Antibody edits against a pentapeptide repeat protein

One arginine stood out on the target, a pentapeptide repeat-containing protein from Actinomycetes. Two aromatic rings and a glutamate from the starting antibody Fv converged on it, amid loops crowded with other arginines and aspartates. The complexes described here were computer models, and every binding outcome was a prediction rather than a measurement.

Target sequence: PDRSGADLAGADLRGADLRRADLRGTVLIGADLRRADLRGADLLGADTRGADLGGTDLRDALFLTRTQLDAARGDRVTHLPAWADRPAHWPA

Starting antibody: VH: EVQLQQSGGELAKPGASVKMSCKSSGYTFTRYFMHWAKQAAGAGLEWIGYINPDNGAAAYNAAFKGKATLAADKSSSTAYMAAAALTSEDSAVYYCAREDEGKLAYWGQGTTLTVSS VL: DVLMTQAPLTLPVSLGDQASISCRSSQAVVFKNGINYLEWYLQKPGQSPALLIYKASNRFSGVPDRFSGSGSGTDFTLKISRVEAEDLGVYYCFQDYHEPETFGGGTKLEIK

Modelled complex:
């Protein structure tokens, strides 16, 4: 779905199907993305501070940055693209 | 319709391992996380963990780390829970439950595990 | 872990009575936007649990309107406006905000 520029701060997006979603510039501050599917989603300029990415599938996410991951919280089930190292502050 | 059919009851001796199944039908197995819960006789429910059936990654309640192992087989649309080093405290009914937008909306009928004392 | 404390443990009623079940969490389960990650489940005798209420107050599909949930933060209530025989069983609250997810200890609704 097209969510470009949307204000989704604090939104409950648990288990959401966001495959190939346009999330450019989306405000995801504090959003609950646990177990969401973000494969192929475009995250250019998205604000992920405090977002919960536990169990989230980020394979092939577009324009995902290290800074966006560091600003969010994930867990050991969060599925990262191959280039990304798991942030140290995420629980094991 | 969404259905979760769990395997039949198990009798086990202390120290053994068991593997129980939860076969899914009526939906795309890989699109929804599967959760597991334990209910000992006369007791309440305890959340064990969940698994992403698309990639097999699982998260566990710390109380069940080392005890329970979750797995999924995409080809048969079946989720599994194994329990090791069984004691009488592992005797319980075990449920699988499919998540729907954060809710545990669909439950299997339960698998009874009895570990002899 | 977040402790979910239910009261009463056993609630005897007559058919047609109103019933009220309390659930208190040891930590707030409300998110910043006001969403309470609190659910109620009913386990009828011999059956698996079934979802009744999510986000503290929303009835799940097919749940009769005699069931209502309320509360916020740490204090939550499930009410049944007119108890029917099919409502008997054990009610569990559940939080899915703090890891690990935790159930309350259960409240058994039974006939006097």
């Amino acid at each position: 779905p097209d969510r470009s520029g949307a204000d989704l701060a604090g939104a409950d997006l648990r288990g959401a199907d966001l495959r190939r979603a346009d999330l450019r510039g989306t405000v995801l501050i504090g959003a609950d993305l646990r177990r969401a599917d973000l494969r192929g989603a475009d995250l250019l300029g998205a604000d992920t501070r405090g977002a919960d990415l536990g169990g989230t599938d980020l394979r092939d996410a577009l324009f995902l940055t290290r800074t966006q991951l560091d600003a969010a919280r994930g867990d050991r089930v969060t599925h990262l693209p191959a280039w990304a190292d798991r942030p140290a502050h995420w629980p094991a | 319709e969404v259905q979760l059919q769990q395997s039949g009851g198990e009798l086990a001796k202390p120290g053994a391992s068991v593997k129980m199944s939860c076969k899914s039908s009526g939906y795309t197995f890989t699109r929804y996380f599967m959760h597991w819960a334990k209910q000992a006789a006369g007791a309440g429910l305890e959340w064990i963990g969940y698994i992403n059936p698309d990639n097999g990654a699982a998260a566990y309640n710390a109380a069940f780390k080392g005890k329970a192992t979750l797995a999924a087989d995409k080809s048969s649309s079946t989720a599994y829970m194994a329990a090791a080093a069984l004691t009488s405290e592992d005797s319980a009914v075990y449920y699988c439950a499919r998540e729907d937008e954060g809710k545990l909306a669909y439950w299997g009928q339960g698998t009874t595990l009895t570990v002899s004392s | 872990d977040v402790l979910m404390t239910q009261a009463p443990l056993t609630l005897p009623v007559s058919l047609g009575d109103q019933a009220s079940i309390s659930c208190r969490s040891s930590q707030a389960v409300v998110f910043k936007n006001g969403i309470n990650y609190l659910e109620w489940y009913l386990q009828k005798p011999g059956q698996s649990p079934a979802l009744l209420i999510y986000k503290a107050s929303n009835r799940f599909s097919g749940v009769p309107d005699r069931f209502s949930g309320s509360g916020s933060g740490t204090d939550f209530t499930l009410k049944i406006s007119r108890v029917e025989a099919e409502d008997l069983g054990v009610y569990y609250c559940f939080q899915d905000y703090h890891e690990p997810e935790t159930f309350g200890g259960g409240t058994k609704l039974e006939i006097k």

That arginine was target R35. Numbering runs sequentially along each chain, and antibody residues are marked heavy or light. Each candidate was built on the template, the best design at the time, and compared with it.

The first candidate was heavy R31H, in CDR-H1. The original arginine formed salt bridges with target D17 and D37, while lying near R19 and R39. In the model, the variant looked like a far worse binder than the template. It had no reliable pose, perhaps because histidine is shorter and mostly uncharged, a poor partner for two aspartates.

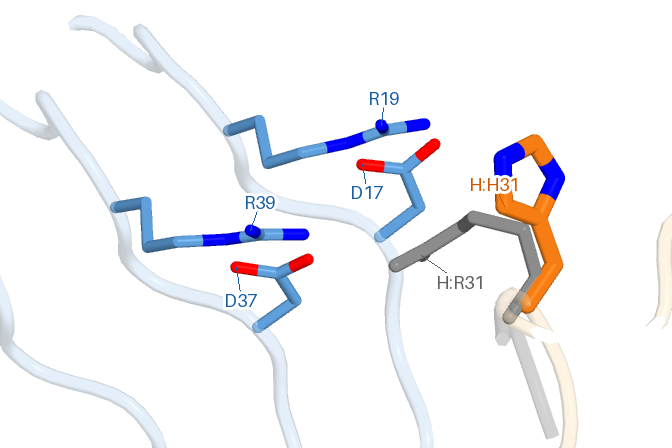
Heavy R31H near target D17, R19, D37 and R39, with the old side chain gray, the new one orange and target residues blue. Here and below, any dashes link polar atoms that lie close in one sampled model; the description keeps to bonds found in a majority of the models.

Heavy D54I, in CDR-H2, replaced an aspartate that paired with target R39 and R59, close to D57. What it produced was much weaker predicted binding. The antibody could not be placed with confidence. Isoleucine cannot form salt bridges, and their loss probably outweighed any relief from repulsion by target D57.

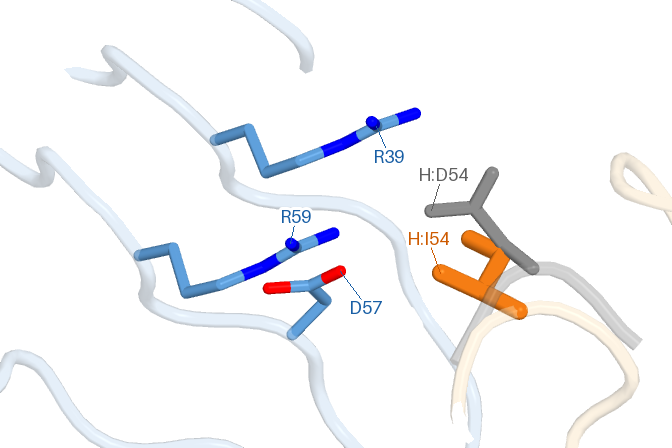
Heavy D54I with target R39, D57 and R59.

Heavy Y50R changed a CDR-H2 tyrosine that rested against target R35. With this edit, the antibody would likely bind far worse. No dependable complex emerged, plausibly because a positive charge now faced an arginine where a ring had supported it.

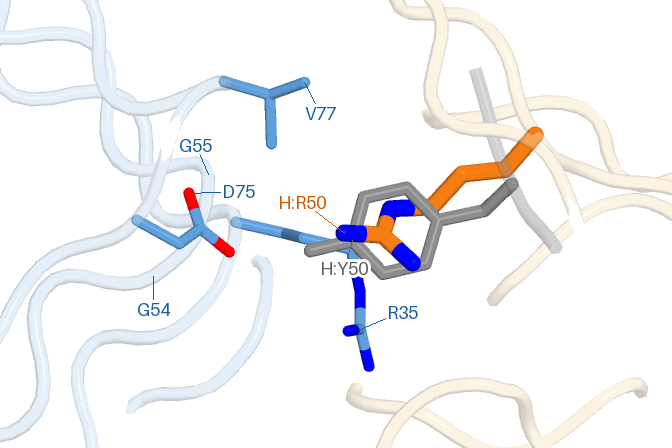
Heavy Y50R with target R35, D75 and V77.

Light Y37H, in CDR-L1, replaced a tyrosine that touched target D12, R14 and D32 and hydrogen-bonded to the last. For predicted binding, the edit was strongly detrimental. The new contacts were uncertain, but histidine may have been too short to reach the same partners.

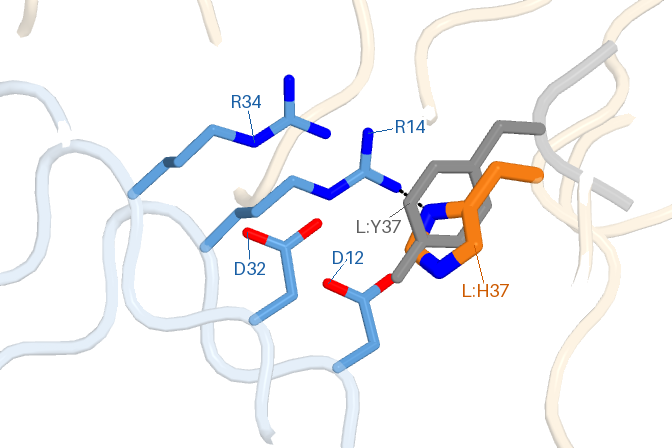
Light Y37H with target D12, R14, D32 and R34.

Heavy Y50W put a larger ring in place of the tyrosine against target R35. Given this edit, the model expected greatly diminished binding. It settled on no clear pose. Aromatic character alone seemed insufficient, so tyrosine's size or hydroxyl may have mattered.

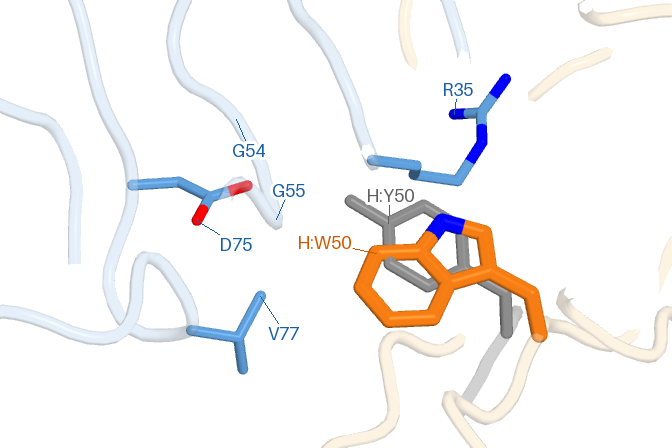
Heavy Y50W with target R35, D75 and V77.

The next candidate altered the other ring on target R35, through heavy F33I in CDR-H1. The antibody's predicted grip loosened sharply, and its placement became unclear. A flat aromatic face can stack against arginine's charged end, which branched isoleucine probably could not imitate.

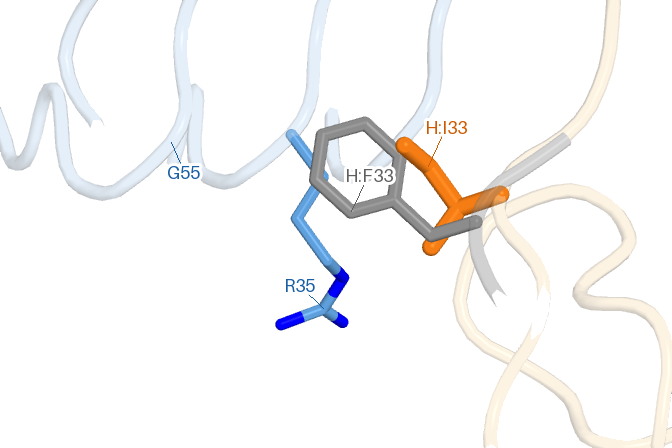
Heavy F33I with target R35 and G55.

Heavy R31I swapped the arginine bridging target D17 and D37 for a hydrophobic residue. The modelled variant looked like a much poorer binder than the template. There was no trustworthy pose to inspect, though the missing charge was again a likely cause.

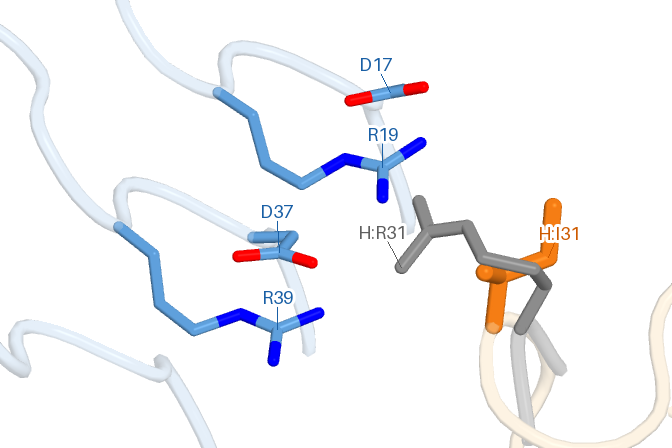
Heavy R31I with target D17, R19, D37 and R39.

Heavy R31Y offered a long, polar aromatic in place of the same arginine, which also leaned on target R19. The result was far weaker computed binding, with no settled geometry. All three replacements lacked a dependable positive charge, suggesting that pairing with the target's aspartates mattered more than bulk.

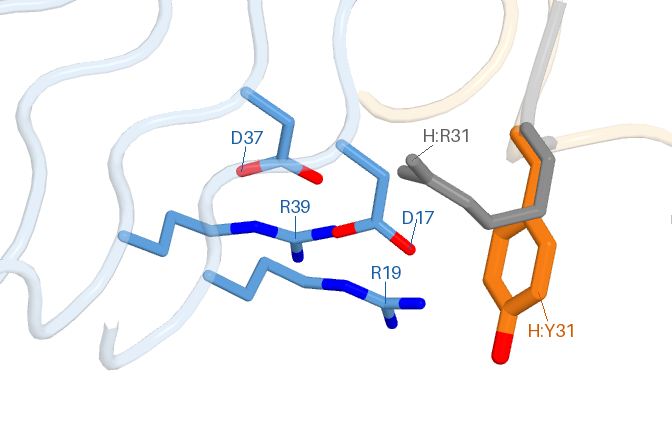
Heavy R31Y with target D17, R19, D37 and R39.

Heavy A57Y and heavy G102A came together. The CDR-H2 alanine lay against target V77, and the CDR-H3 glycine grazed target R14 and R35. With both edits, the antibody would likely bind much worse. Its contacts were unresolved. Either larger residue might have crowded the interface, but their effects could not be separated.

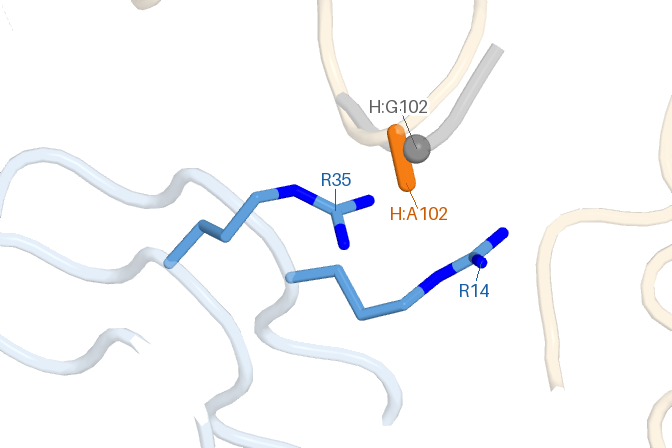
Heavy G102A with target R14 and R35.

Light D96S, in CDR-L3, removed an aspartate that made salt bridges with target R14, R34 and R35. For predicted binding, it was beneficial, and this candidate became the template. Serine kept a backbone hydrogen bond to target R34 and hydrogen-bonded to R14. New backbone bonds also joined heavy G102 to target R14 and light Y97 to target R34. A small neutral residue may have let the loops settle more favorably, repaying the lost salt bridges.

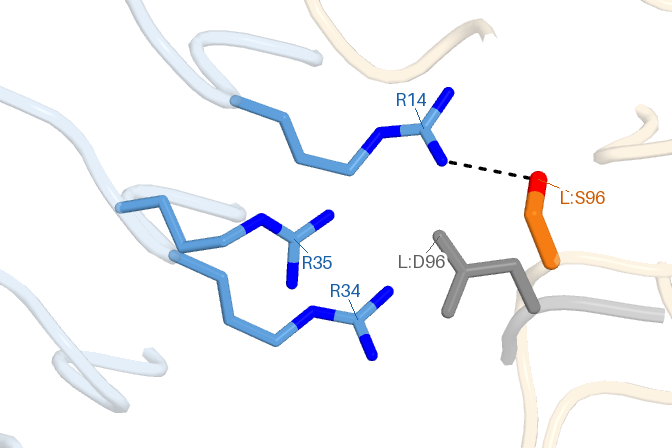
Light D96S with target R14, R34 and R35.

Heavy F33L and heavy A57W then changed the ring on target R35 and the alanine on target V77. Given the pair, the model expected severely diminished binding and offered no convincing pose. Lost stacking, excess bulk or both could have been responsible.

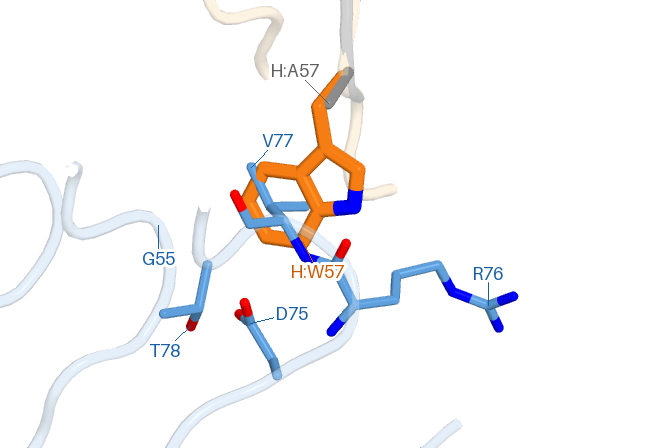
Heavy A57W, laid onto the earlier design's pose, with target G55, D75, R76 and V77.

Heavy A57L altered only the alanine beside target V77. The predicted grip tightened, and the edit joined the template. Leucine touched the same valine, so no new partner explained the gain. It probably covered this hydrophobic spot more fully.

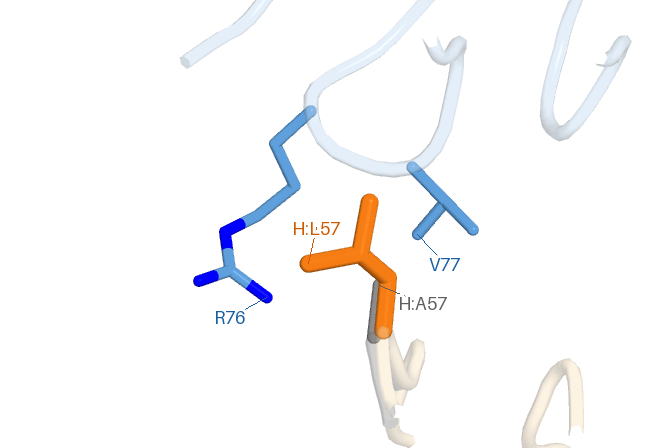
Heavy A57L with target R76 and V77.

Heavy Y50F removed the hydroxyl from the ring on target R35, while heavy A58P, in the same candidate, replaced an alanine whose backbone hydrogen-bonded to target R76. This variant looked far worse than the template in the prediction, and its pose was uncertain. Proline restricts the backbone and lacks an amide hydrogen, but the missing hydroxyl could equally have mattered.

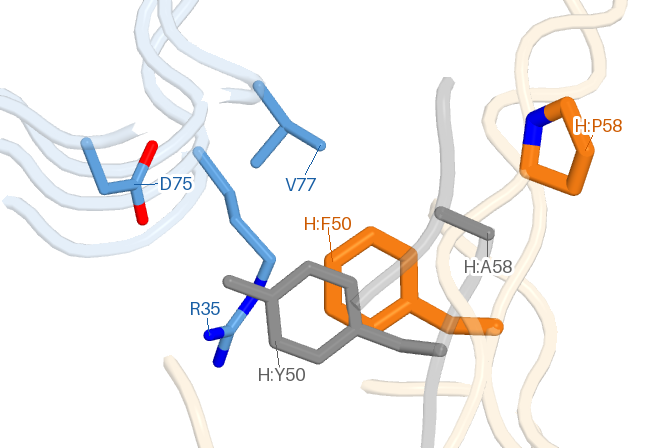
Heavy Y50F and A58P with target R35, D75 and V77.

Light N33I replaced a CDR-L1 asparagine that hydrogen-bonded to the backbone of target A9 and G10. What it produced was essentially unaltered predicted binding, so the template stayed. Isoleucine made no lasting contact, while heavy Y50 gained one with target V77. The asparagine's bonds seemed dispensable, or their loss was offset.

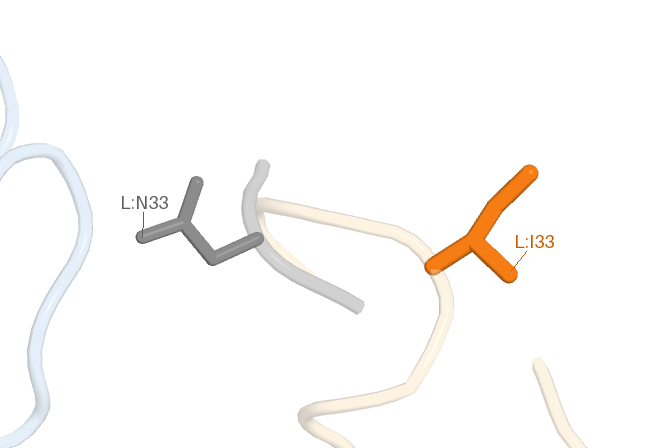
Light N33I, with the old binder laid onto the new pose and no target residue close enough to draw.

Light S96R changed the serine that hydrogen-bonded to target R14 and, through the backbone, R34. With arginine there, the antibody would likely bind far worse. The backbone bond survived, but the new charge sat near target R14 and R35, and heavy G102 lost its bond to target R14. Repulsion and crowding were plausible causes.

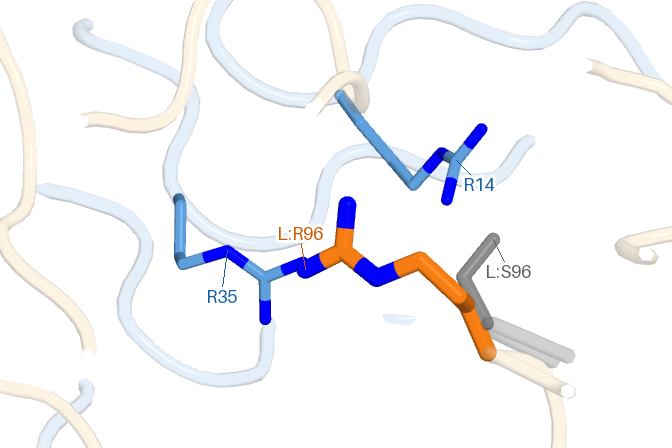
Light S96R with target R14 and R35.

Heavy H35Y enlarged a CDR-H1 histidine that only brushed target R35. For computed binding, the edit was highly detrimental, leaving no well-defined complex. So slight a contact did not explain the loss, although tyrosine may have displaced neighboring side chains.

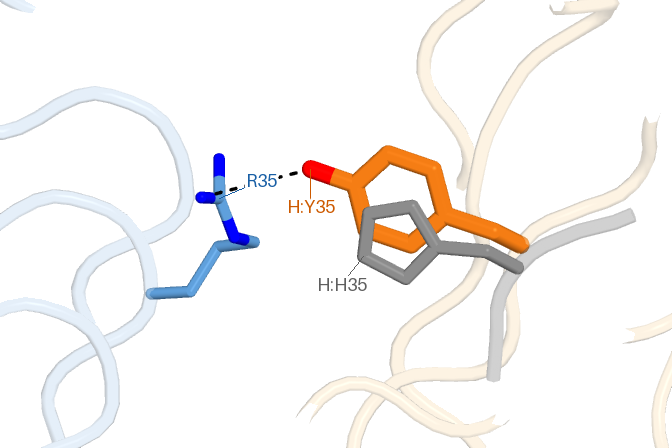
Heavy H35Y with target R35.

Light S96L exchanged the serine bonded to target R14 for a larger, nonpolar residue. Given leucine, the model expected greatly diminished binding. The backbone bond to target R34 remained, and heavy Y50 gained contacts with target D75 and V77. However, the serine's bond to target R14 vanished, as did light E101's salt bridge to target R35 and light N33's bond to target A9. Neutrality alone apparently was not enough, and the position seemed to suit something small and polar.

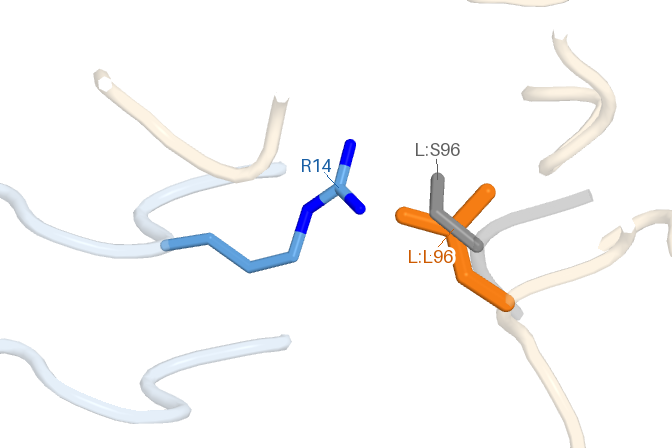
Light S96L with target R14.

Light Y97L and light E99L altered CDR-L3 together. The tyrosine made a backbone hydrogen bond to target R34, and the glutamate sat near the like charge of target D75. The predicted grip tightened, and both edits were kept. Light L97 preserved the backbone bond, and light L99 scarcely reached target D75. Heavy F33 gained contacts with target G55 and V77, and heavy E101 a backbone bond to target R14. Meanwhile, light F31 left target G10 and G30, and light N33 lost its bond to target A9. Relief of charge repulsion may have helped, but neither edit was tried alone.

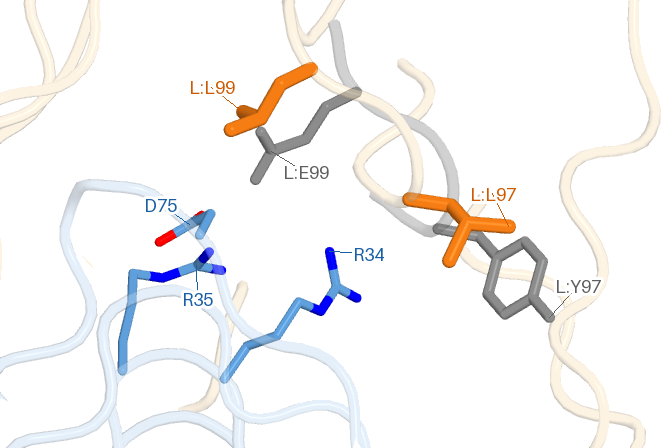
Light Y97L and E99L with target R34, R35 and D75.

That candidate was the best overall. It carried heavy A57L with light D96S, Y97L and E99L, and was predicted to bind far better than the starting antibody.

Final antibody: VH: EVQLQQSGGELAKPGASVKMSCKSSGYTFTRYFMHWAKQAAGAGLEWIGYINPDNGLAAYNAAFKGKATLAADKSSSTAYMAAAALTSEDSAVYYCAREDEGKLAYWGQGTTLTVSS VL: DVLMTQAPLTLPVSLGDQASISCRSSQAVVFKNGINYLEWYLQKPGQSPALLIYKASNRFSGVPDRFSGSGSGTDFTLKISRVEAEDLGVYYCFQSLHLPETFGGGTKLEIK

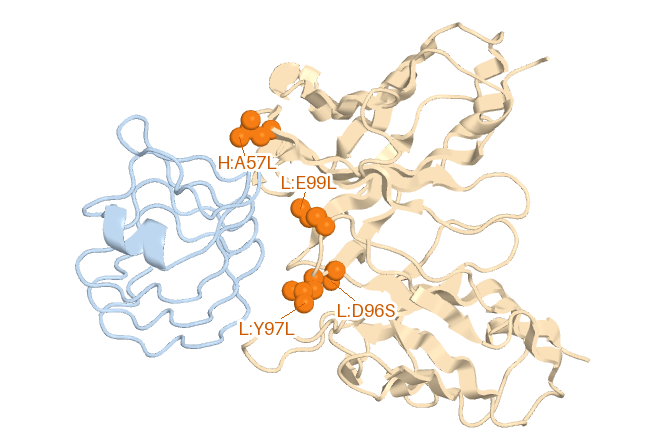
The final complex, with the target pale blue, the antibody pale orange and the changed side chains as orange spheres.

Against this target, the predictions favored keeping matched charges: heavy R31 by target D17, and heavy D54 by target R39 and R59. They also favored the original rings, with heavy F33 and Y50 on target R35 and light Y37 on target R14 and D32. Every candidate that changed one of these fared far worse, as did the one that enlarged heavy H35.

The preferred changes were a small, neutral, polar residue at light 96, a medium hydrophobic one at heavy 57 against target V77, and leucines at light 97 and 99, taken as a pair. Large rings at heavy 57 remained suspect, though they were never tried alone. Around target R14 and R35, the predictions argued against adding positive charge or bulky side chains.